Mutating a helical minibinder against a glutaredoxin family protein

This site on a glutaredoxin family protein posed a mixed chemical problem. Aromatic side chains and glycines lay alongside lysines and arginines, which carry positive charges at the ends of long hydrocarbon stems. A 64-residue minibinder had to cover this surface while compensating for the water it displaced from polar groups.

Target sequence: MHENLEFVNEEGEKNPCDIQVYALSTCGFCKRGLEFLRKNNLTFRYIYVDLQKPDSRMKIKRDLREKFEERLGFPFVVIDGGDKVLVGYVEEKWKEAFLDA

Starting binder sequence: MSLREIYRIIERKIKILEEMKRMVNRELDAGNGDPEELQEIEIELQAMEDKLEIMLEKIKKAMQ

Predicted complex (target, then binder):
Amino acid sequence: MHENLEFVNEEGEKNPCDIQVYALSTCGFCKRGLEFLRKNNLTFRYIYVDLQKPDSRMKIKRDLREKFEERLGFPFVVIDGGDKVLVGYVEEKWKEAFLDA
Amino acid sequence: MSLREIYRIIERKIKILEEMKRMVNRELDAGNGDPEELQEIEIELQAMEDKLEIMLEKIKKAMQ
Repeated sequence: MHENLEFVNEEGEKNPCDIQVYALSTCGFCKRGLEFLRKNNLTFRYIYVDLQKPDSRMKIKRDLREKFEERLGFPFVVIDGGDKVLVGYVEEKWKEAFLDA
Repeated sequence: MSLREIYRIIERKIKILEEMKRMVNRELDAGNGDPEELQEIEIELQAMEDKLEIMLEKIKKAMQ
């Protein structure tokens, strides 16, 4: 999803699943989520939705709302191409998703 | 009231919602309140903003 957008790739030692983060640059919860991924040496990619051009920003939000039937909240994490999503940063849920094998 | 006036009013409401999100982030950074509750508030503010953005698109189309 959104393969042609300018995602920032961050490589870590662990790559348990495909992790794609939609974030807002001014969101403290997004900062905490990205820090969680970095601290735990996970490979992921992210994009700051609010820094995209208006048409792209609106399209991203529309696509996420329509595909996942979830309330749109940030960080919005798409796992393994859409098999699972996380809405918001909840440390326990992120540990379960990425650290508890 | 014209469509143009409604459009401007919605733009102002979006700016207020963005300010409210900034206030939530300041409370989080200050260590005030329950982070989980603050996140729910931010998600609700974002949902309101998204609905208003959709309304702006519809109004813009109607003015063409």

All structures were computed, and the effect of each mutation was inferred from those models rather than measured. Mutations were made in the binder, and each mutant was compared with the parent sequence, meaning the best design up to that point. Residues belong to the binder unless assigned to the target.

In the starting model, helix 1 of the binder met the target around G28, F29 and R32. Helix 2 ran from target Y89 past F74 to the basic residues K61, R65 and R71.

The mutations E44W and Q46Y, both in helix 2, weakened predicted binding. In the parent sequence, E44 had formed a salt bridge with target R71, and Q46 had rested against target F74. The mutant could not be placed reliably, so its contacts were unknown. Losing the charge pair or accommodating two large rings could have been responsible.

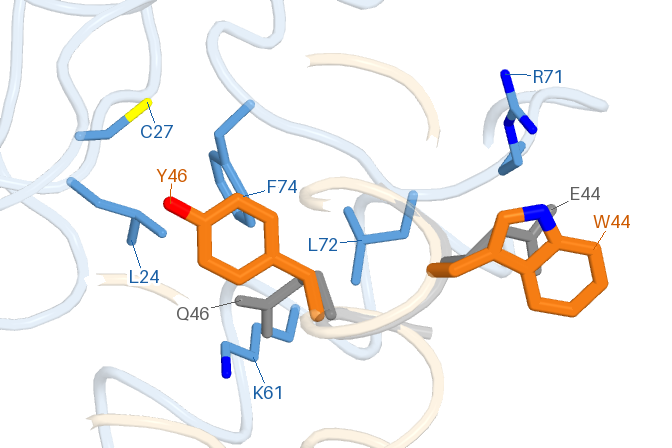
Binder mutations Q46Y and E44W near target K61, R71 and F74, with old side chains in gray, new ones in orange and target residues in blue. The close-ups each come from a single predicted structure, whose polar contacts are dashed; the text goes by what most predictions agree on, which may be fewer bonds.

L38T with E53D left predicted binding about the same. On helix 2, threonine settled against target F29, which leucine had only grazed. The shorter D53 kept the salt bridge to target K61 and also met target M58, while Q46 gained a hydrogen bond to the backbone of target F74. These extra contacts brought no evident benefit, and neither mutation was kept.

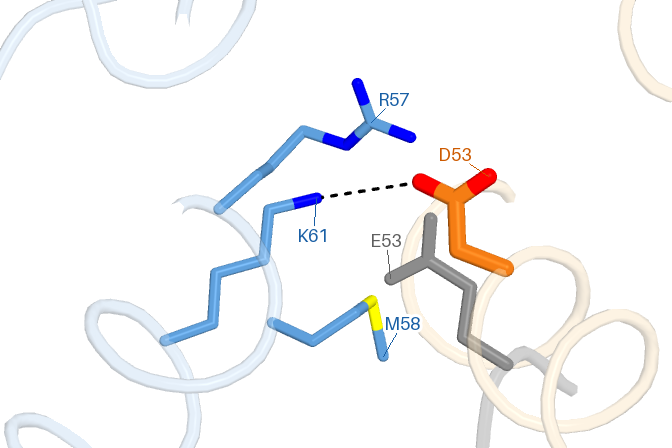
Binder mutation E53D beside target R57, M58 and K61.

Together, D29E, I43N and D50F strengthened the modelled interaction. D50, on helix 2, had formed salt bridges with target K61 and R65, whereas phenylalanine lay among target M58, K61, R62, R65 and L72. This suggested that the basic side chains, with methionine and leucine, offered a hydrocarbon surface suited to a ring. N43 only brushed the target where isoleucine had leaned on target R71 and G73, and position 29 made no steady contact in either form. Elsewhere, V24 reached target F29 and E36 reached target V90. No single mutation could be credited, and all three entered the parent sequence.

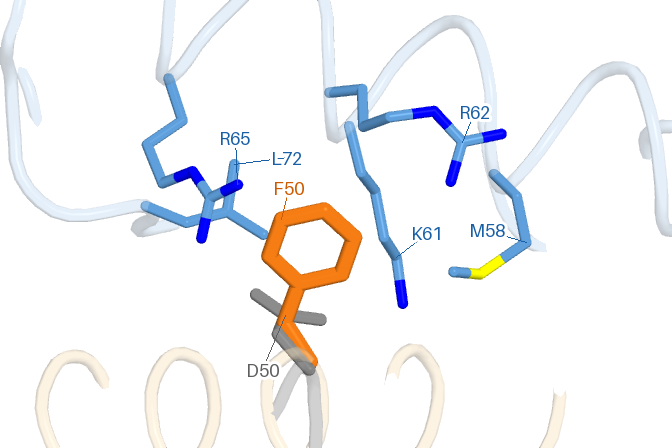
Binder mutation D50F among target M58, K61, R62, R65 and L72.

The helix 1 pair N25S and L28F outperformed the parent sequence in silico. Serine preserved the hydrogen bond to the backbone of target G28, and phenylalanine covered target G28, F29 and R32, as leucine had. E29 also came against target G28. Glycine leaves its backbone accessible, so a flat ring may have fitted better there, although the smaller serine could also have helped. Both mutations were carried forward.

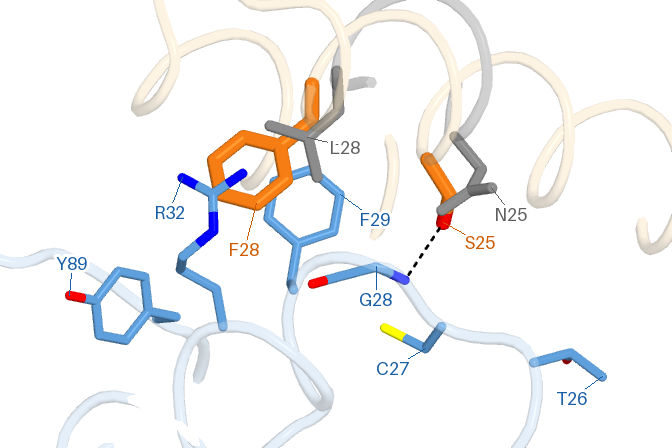
Binder mutations L28F and N25S near target T26, G28, F29 and R32.

With E29R, E42R and N43D, predicted binding became much weaker. Previously E29 had contacted target G28, E42 had lain against target F29, and N43 had skimmed the target loop from R71 to F74. No dependable arrangement emerged for the mutant. Replacing two acids with arginines near a basic surface was a plausible cause, but this mutant could not separate the three changes.

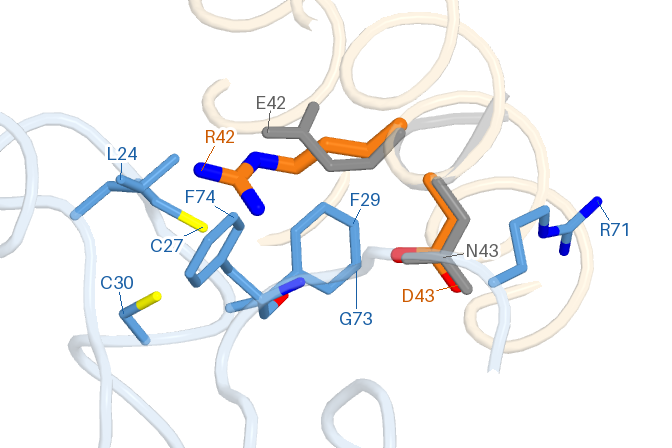
Binder mutations N43D and E42R, laid onto the earlier design's pose, near target C27, F29, R71 and F74.

K58R made no appreciable difference in silico. Neither side chain at this helix 2 position held a steady contact with the target, and the charge was conserved. A salt bridge appeared between E29 and target K31, but the parent sequence stayed as it was.

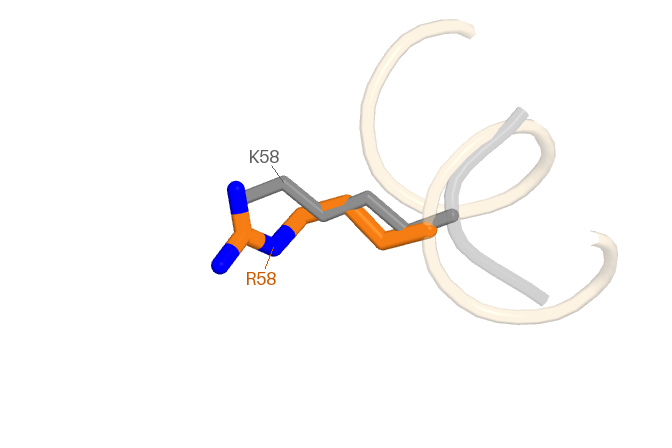
Binder mutation K58R, with no target residue close enough to be drawn.

Combining K21L, P35A and E42D left the expected affinity essentially unchanged. Position 21, in helix 1, lost a glancing contact with target L24. In helix 2, position 35 stayed at the fringe of target F29, and D42 rested on that ring as glutamate had. A shorter acid thus seemed tolerable at 42, at least in this combination.

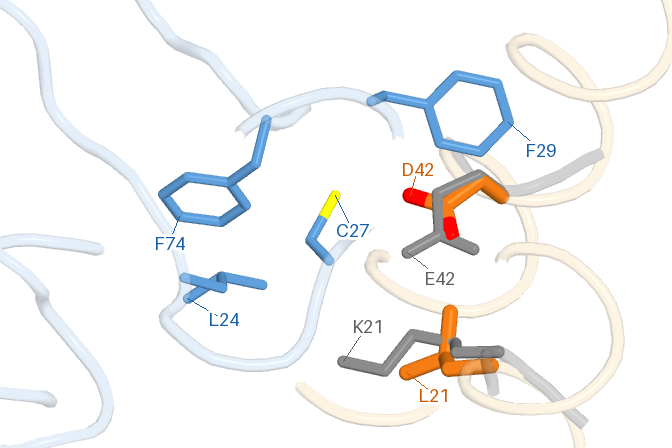
Binder mutations E42D and K21L with target L24, C27, F29 and F74.

E42R alone was expected to reduce affinity sharply. Arginine retained the contact with target F29 and added target C27, so lost contact did not explain the result. Since both acids had been tolerated here, a likely inference was that positive charge was unwelcome beside this basic target surface. This mutation may also have accounted for much of the loss in the earlier triple mutant that contained it.

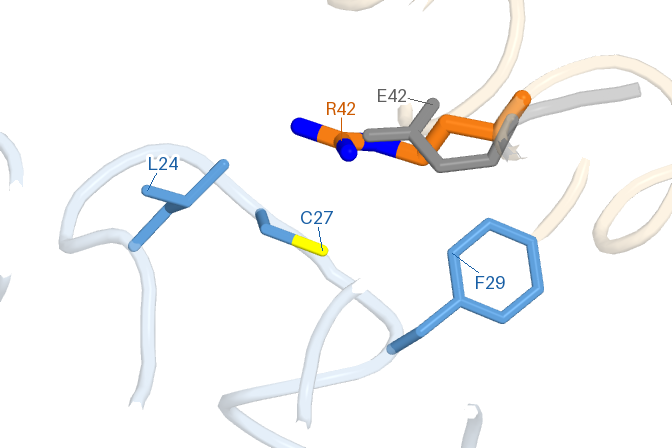
Binder mutation E42R beside target L24, C27 and F29.

E42Y, at the same position, made predicted binding stronger. Tyrosine reached target C27 as well as F29, just as arginine had, but presented a neutral aromatic ring. Its neighbour N43 now sat against target G73 and hydrogen bonded to the backbone of target F74. The ring probably suited the nonpolar cysteine and phenylalanine, and may have helped seat this turn of helix 2. E42Y joined the parent sequence.

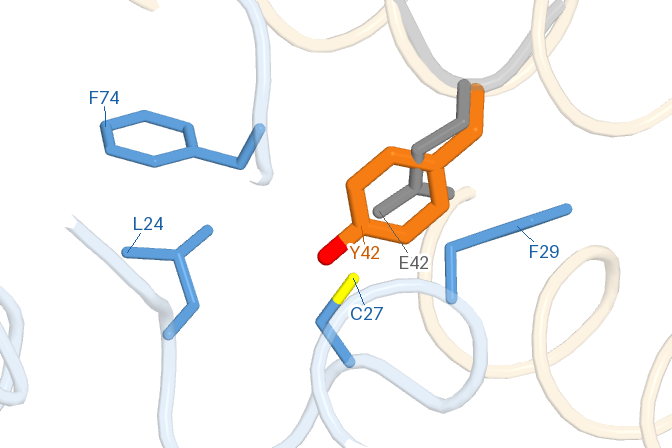
Binder mutation E42Y with target L24, C27, F29 and F74.

The mutant carrying E36M and N43W underperformed badly in silico. Methionine kept the contact that E36 had made with target V90. Tryptophan spread over target R71, G73, V87 and G88, but the hydrogen bond from position 43 to the backbone of target F74 vanished, as did the one from Q39. A bulky ring may have disrupted this polar fit, though a contribution from E36M could not be excluded.

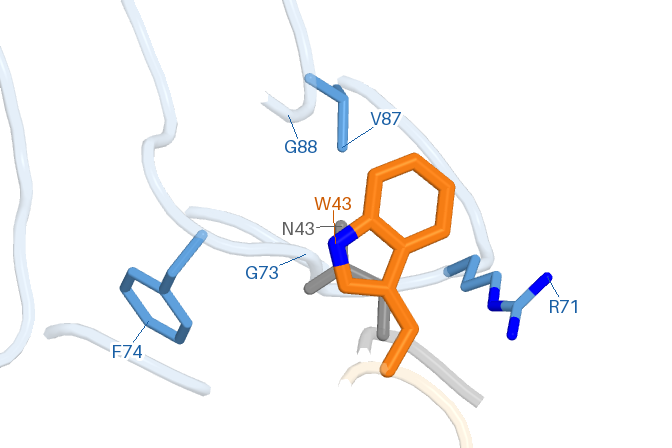
Binder mutation N43W near target R71, G73, F74, V87 and G88.

After Q46E and I54V, the modelled interaction was about as strong as before. Glutamate stayed against target F74 and added a salt bridge to target K61. Farther along helix 2, position 54 remained peripheral, grazing target M58 and R62 instead of M58 and R65. The new charge pair may merely have repaid the cost of removing water from the acid, and neither mutation was retained.

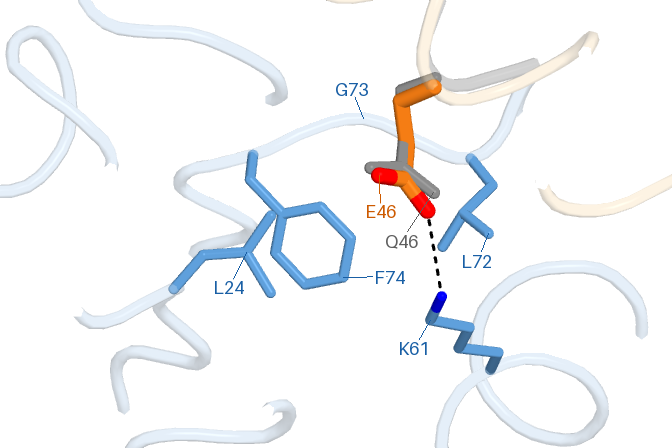
Binder mutation Q46E near target K61, L72, G73 and F74.

Q39Y, A47T and E57V, spread along helix 2, greatly weakened predicted binding. Tyrosine still met target F29 and G88 but lacked glutamine's hydrogen bonds to the backbone of target F74 and Y89. T47 lost alanine's contact with target R71, and V57 gave up both target M58 and the salt bridge to target R62. Contacts made by V24, E36 and L38 also disappeared. The damage was widespread and could not be assigned to one mutation.

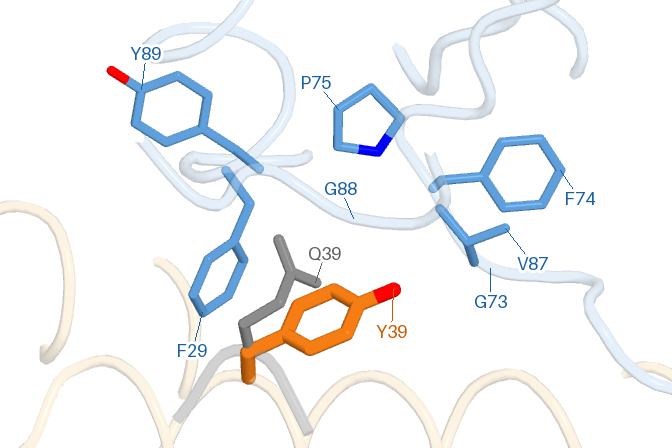
Binder mutation Q39Y among target F29, F74, G88 and Y89.

L38R, F50R and I54V made the modelled interaction far weaker. Position 38 still contacted target F29, and V54 rested on target R65. R50 kept target R65 and L72 but lost target M58, K61 and R62, which phenylalanine had covered. Repulsion within that basic cluster was a reasonable explanation, although R38 also brought a positive charge to the interface.

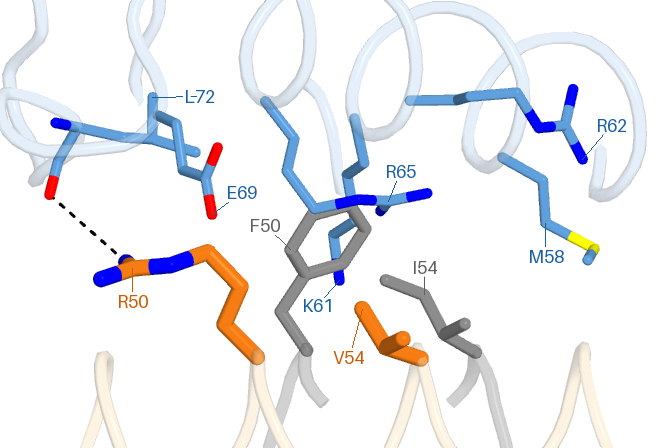
Binder mutations F50R and I54V near target M58, K61, R62, R65 and L72.

In helix 1, F28R was expected to reduce affinity. Arginine remained against target F29 and R32 and made a backbone hydrogen bond with the latter, but it no longer covered target G28. It also placed its charge close to that of target R32. Repulsion and the loss of the ring probably outweighed the added bond.

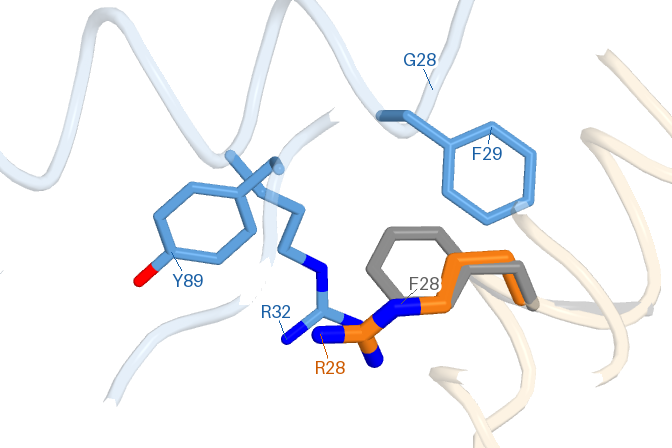
Binder mutation F28R beside target G28, F29, R32 and Y89.

Predicted binding hardly changed with M1P. Neither methionine nor proline at the binder's N terminus engaged the target steadily, which was consistent with a position outside the interface.

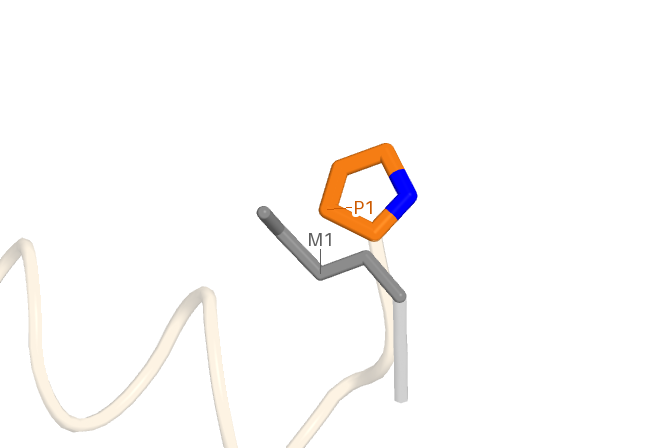
Binder mutation M1P, with no target residue near enough to be shown.

F28Y performed on a par with the parent sequence in silico. Tyrosine covered target G28, F29 and R32 just as phenylalanine had. Taken with F28R, this suggested that a neutral ring was the useful feature and that the hydroxyl added little. F28 was retained.

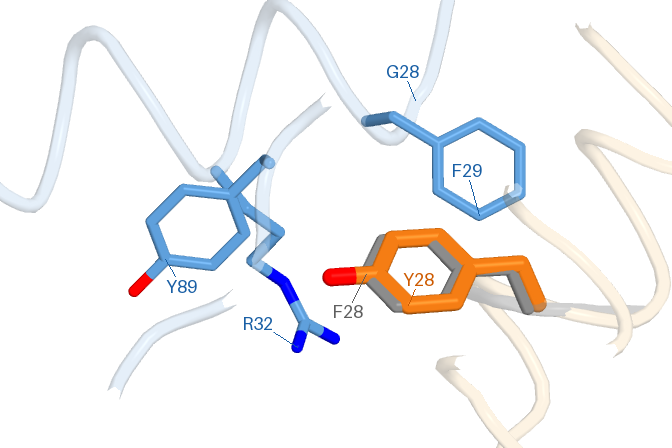
Binder mutation F28Y with target G28, F29, R32 and Y89.

Pairing E36D with N43L weakened the modelled interaction. The shorter acid no longer reached target V90. Leucine lay against target R71 and G73, but its side chain could not hydrogen bond to the backbone of target F74. Q39 lost its bond to that backbone too, although Q46 gained one. The resemblance to the N43W mutant pointed to a preference for a small amide at 43, but both mutants had also changed position 36.

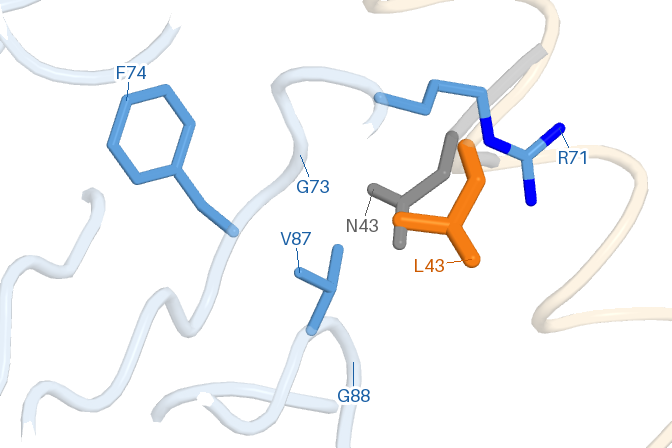
Binder mutation N43L near target R71, G73, F74, V87 and G88.

On its own, Q46E had little effect on expected affinity. The contact with target F74 persisted, and the salt bridge to target K61 formed again. Y42 gained target L24, while A47 lost target R71. As before, an additional salt bridge did not amount to a better design, and Q46 stayed.

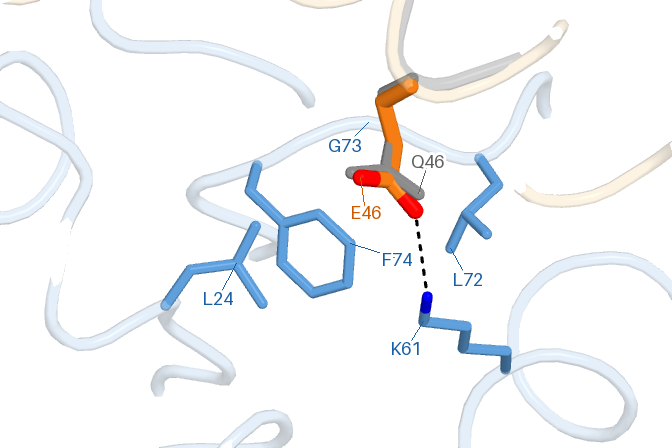
Binder mutation Q46E with target L24, K61 and F74.

Q39N with Y42F underperformed the parent sequence in silico. Asparagine preserved glutamine's contacts, including the hydrogen bonds to the backbone of target F74 and Y89. Phenylalanine kept target C27 and F29 and added target L24. Apart from A47 losing target R71, the contacts offered little explanation, and either the shorter amide or the missing hydroxyl could have mattered.

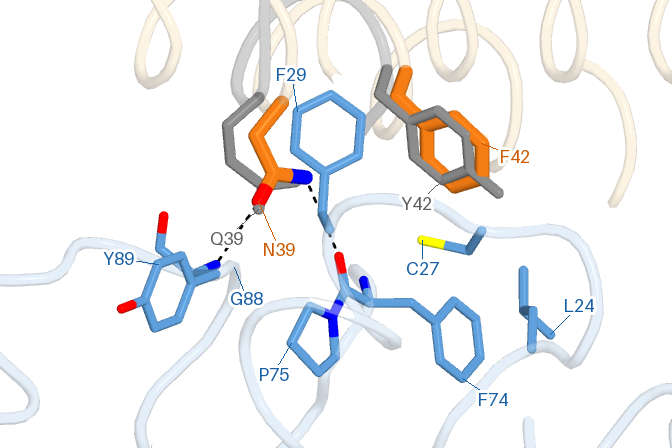
Binder mutations Q39N and Y42F near target L24, C27, F29, F74 and Y89.

The best design overall was the parent sequence established by E42Y, which carried N25S, L28F, D29E, E42Y, I43N and D50F. Its predicted binding was far stronger than that of the starting design, and its interface was modelled with confidence.

Final binder sequence: MSLREIYRIIERKIKILEEMKRMVSREFEAGNGDPEELQEIYNELQAMEFKLEIMLEKIKKAMQ

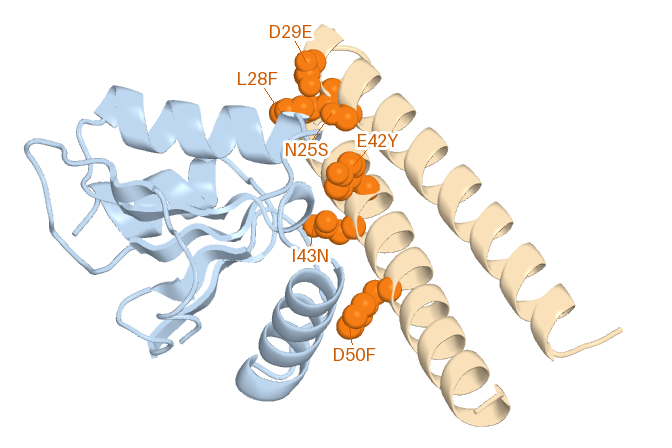
The whole final complex, with the target in pale blue, the binder in pale orange and the side chains that differ from the start as orange spheres.

Overall, the predictions favored neutral aromatic side chains at three binder positions: phenylalanine or tyrosine at 28 over target G28, F29 and R32, tyrosine at 42 against target C27 and F29, and phenylalanine at 50 among target M58, L72 and the neighbouring basic residues. Only the gain at 42 was isolated by a single mutation. The favored design also met exposed target backbone with polar side chains, using S25 for target G28, Q39 for target F74 and Y89, and N43 for target F74. Glutamates at 40, 44, 53 and 57 paired with target R71, K61 and R62, although another acid at 46 added no predicted benefit.

The predictions argued against arginine at 28 and especially at 42. Less directly, through combined mutations, they disfavored arginines at 38 and 50, large rings at 44 and 46, and replacement of the amides at 39 and 43. What they favored for this target was a binder with rings on the nonpolar patches, compact polar groups along the exposed backbone, and no added positive charge at the interface.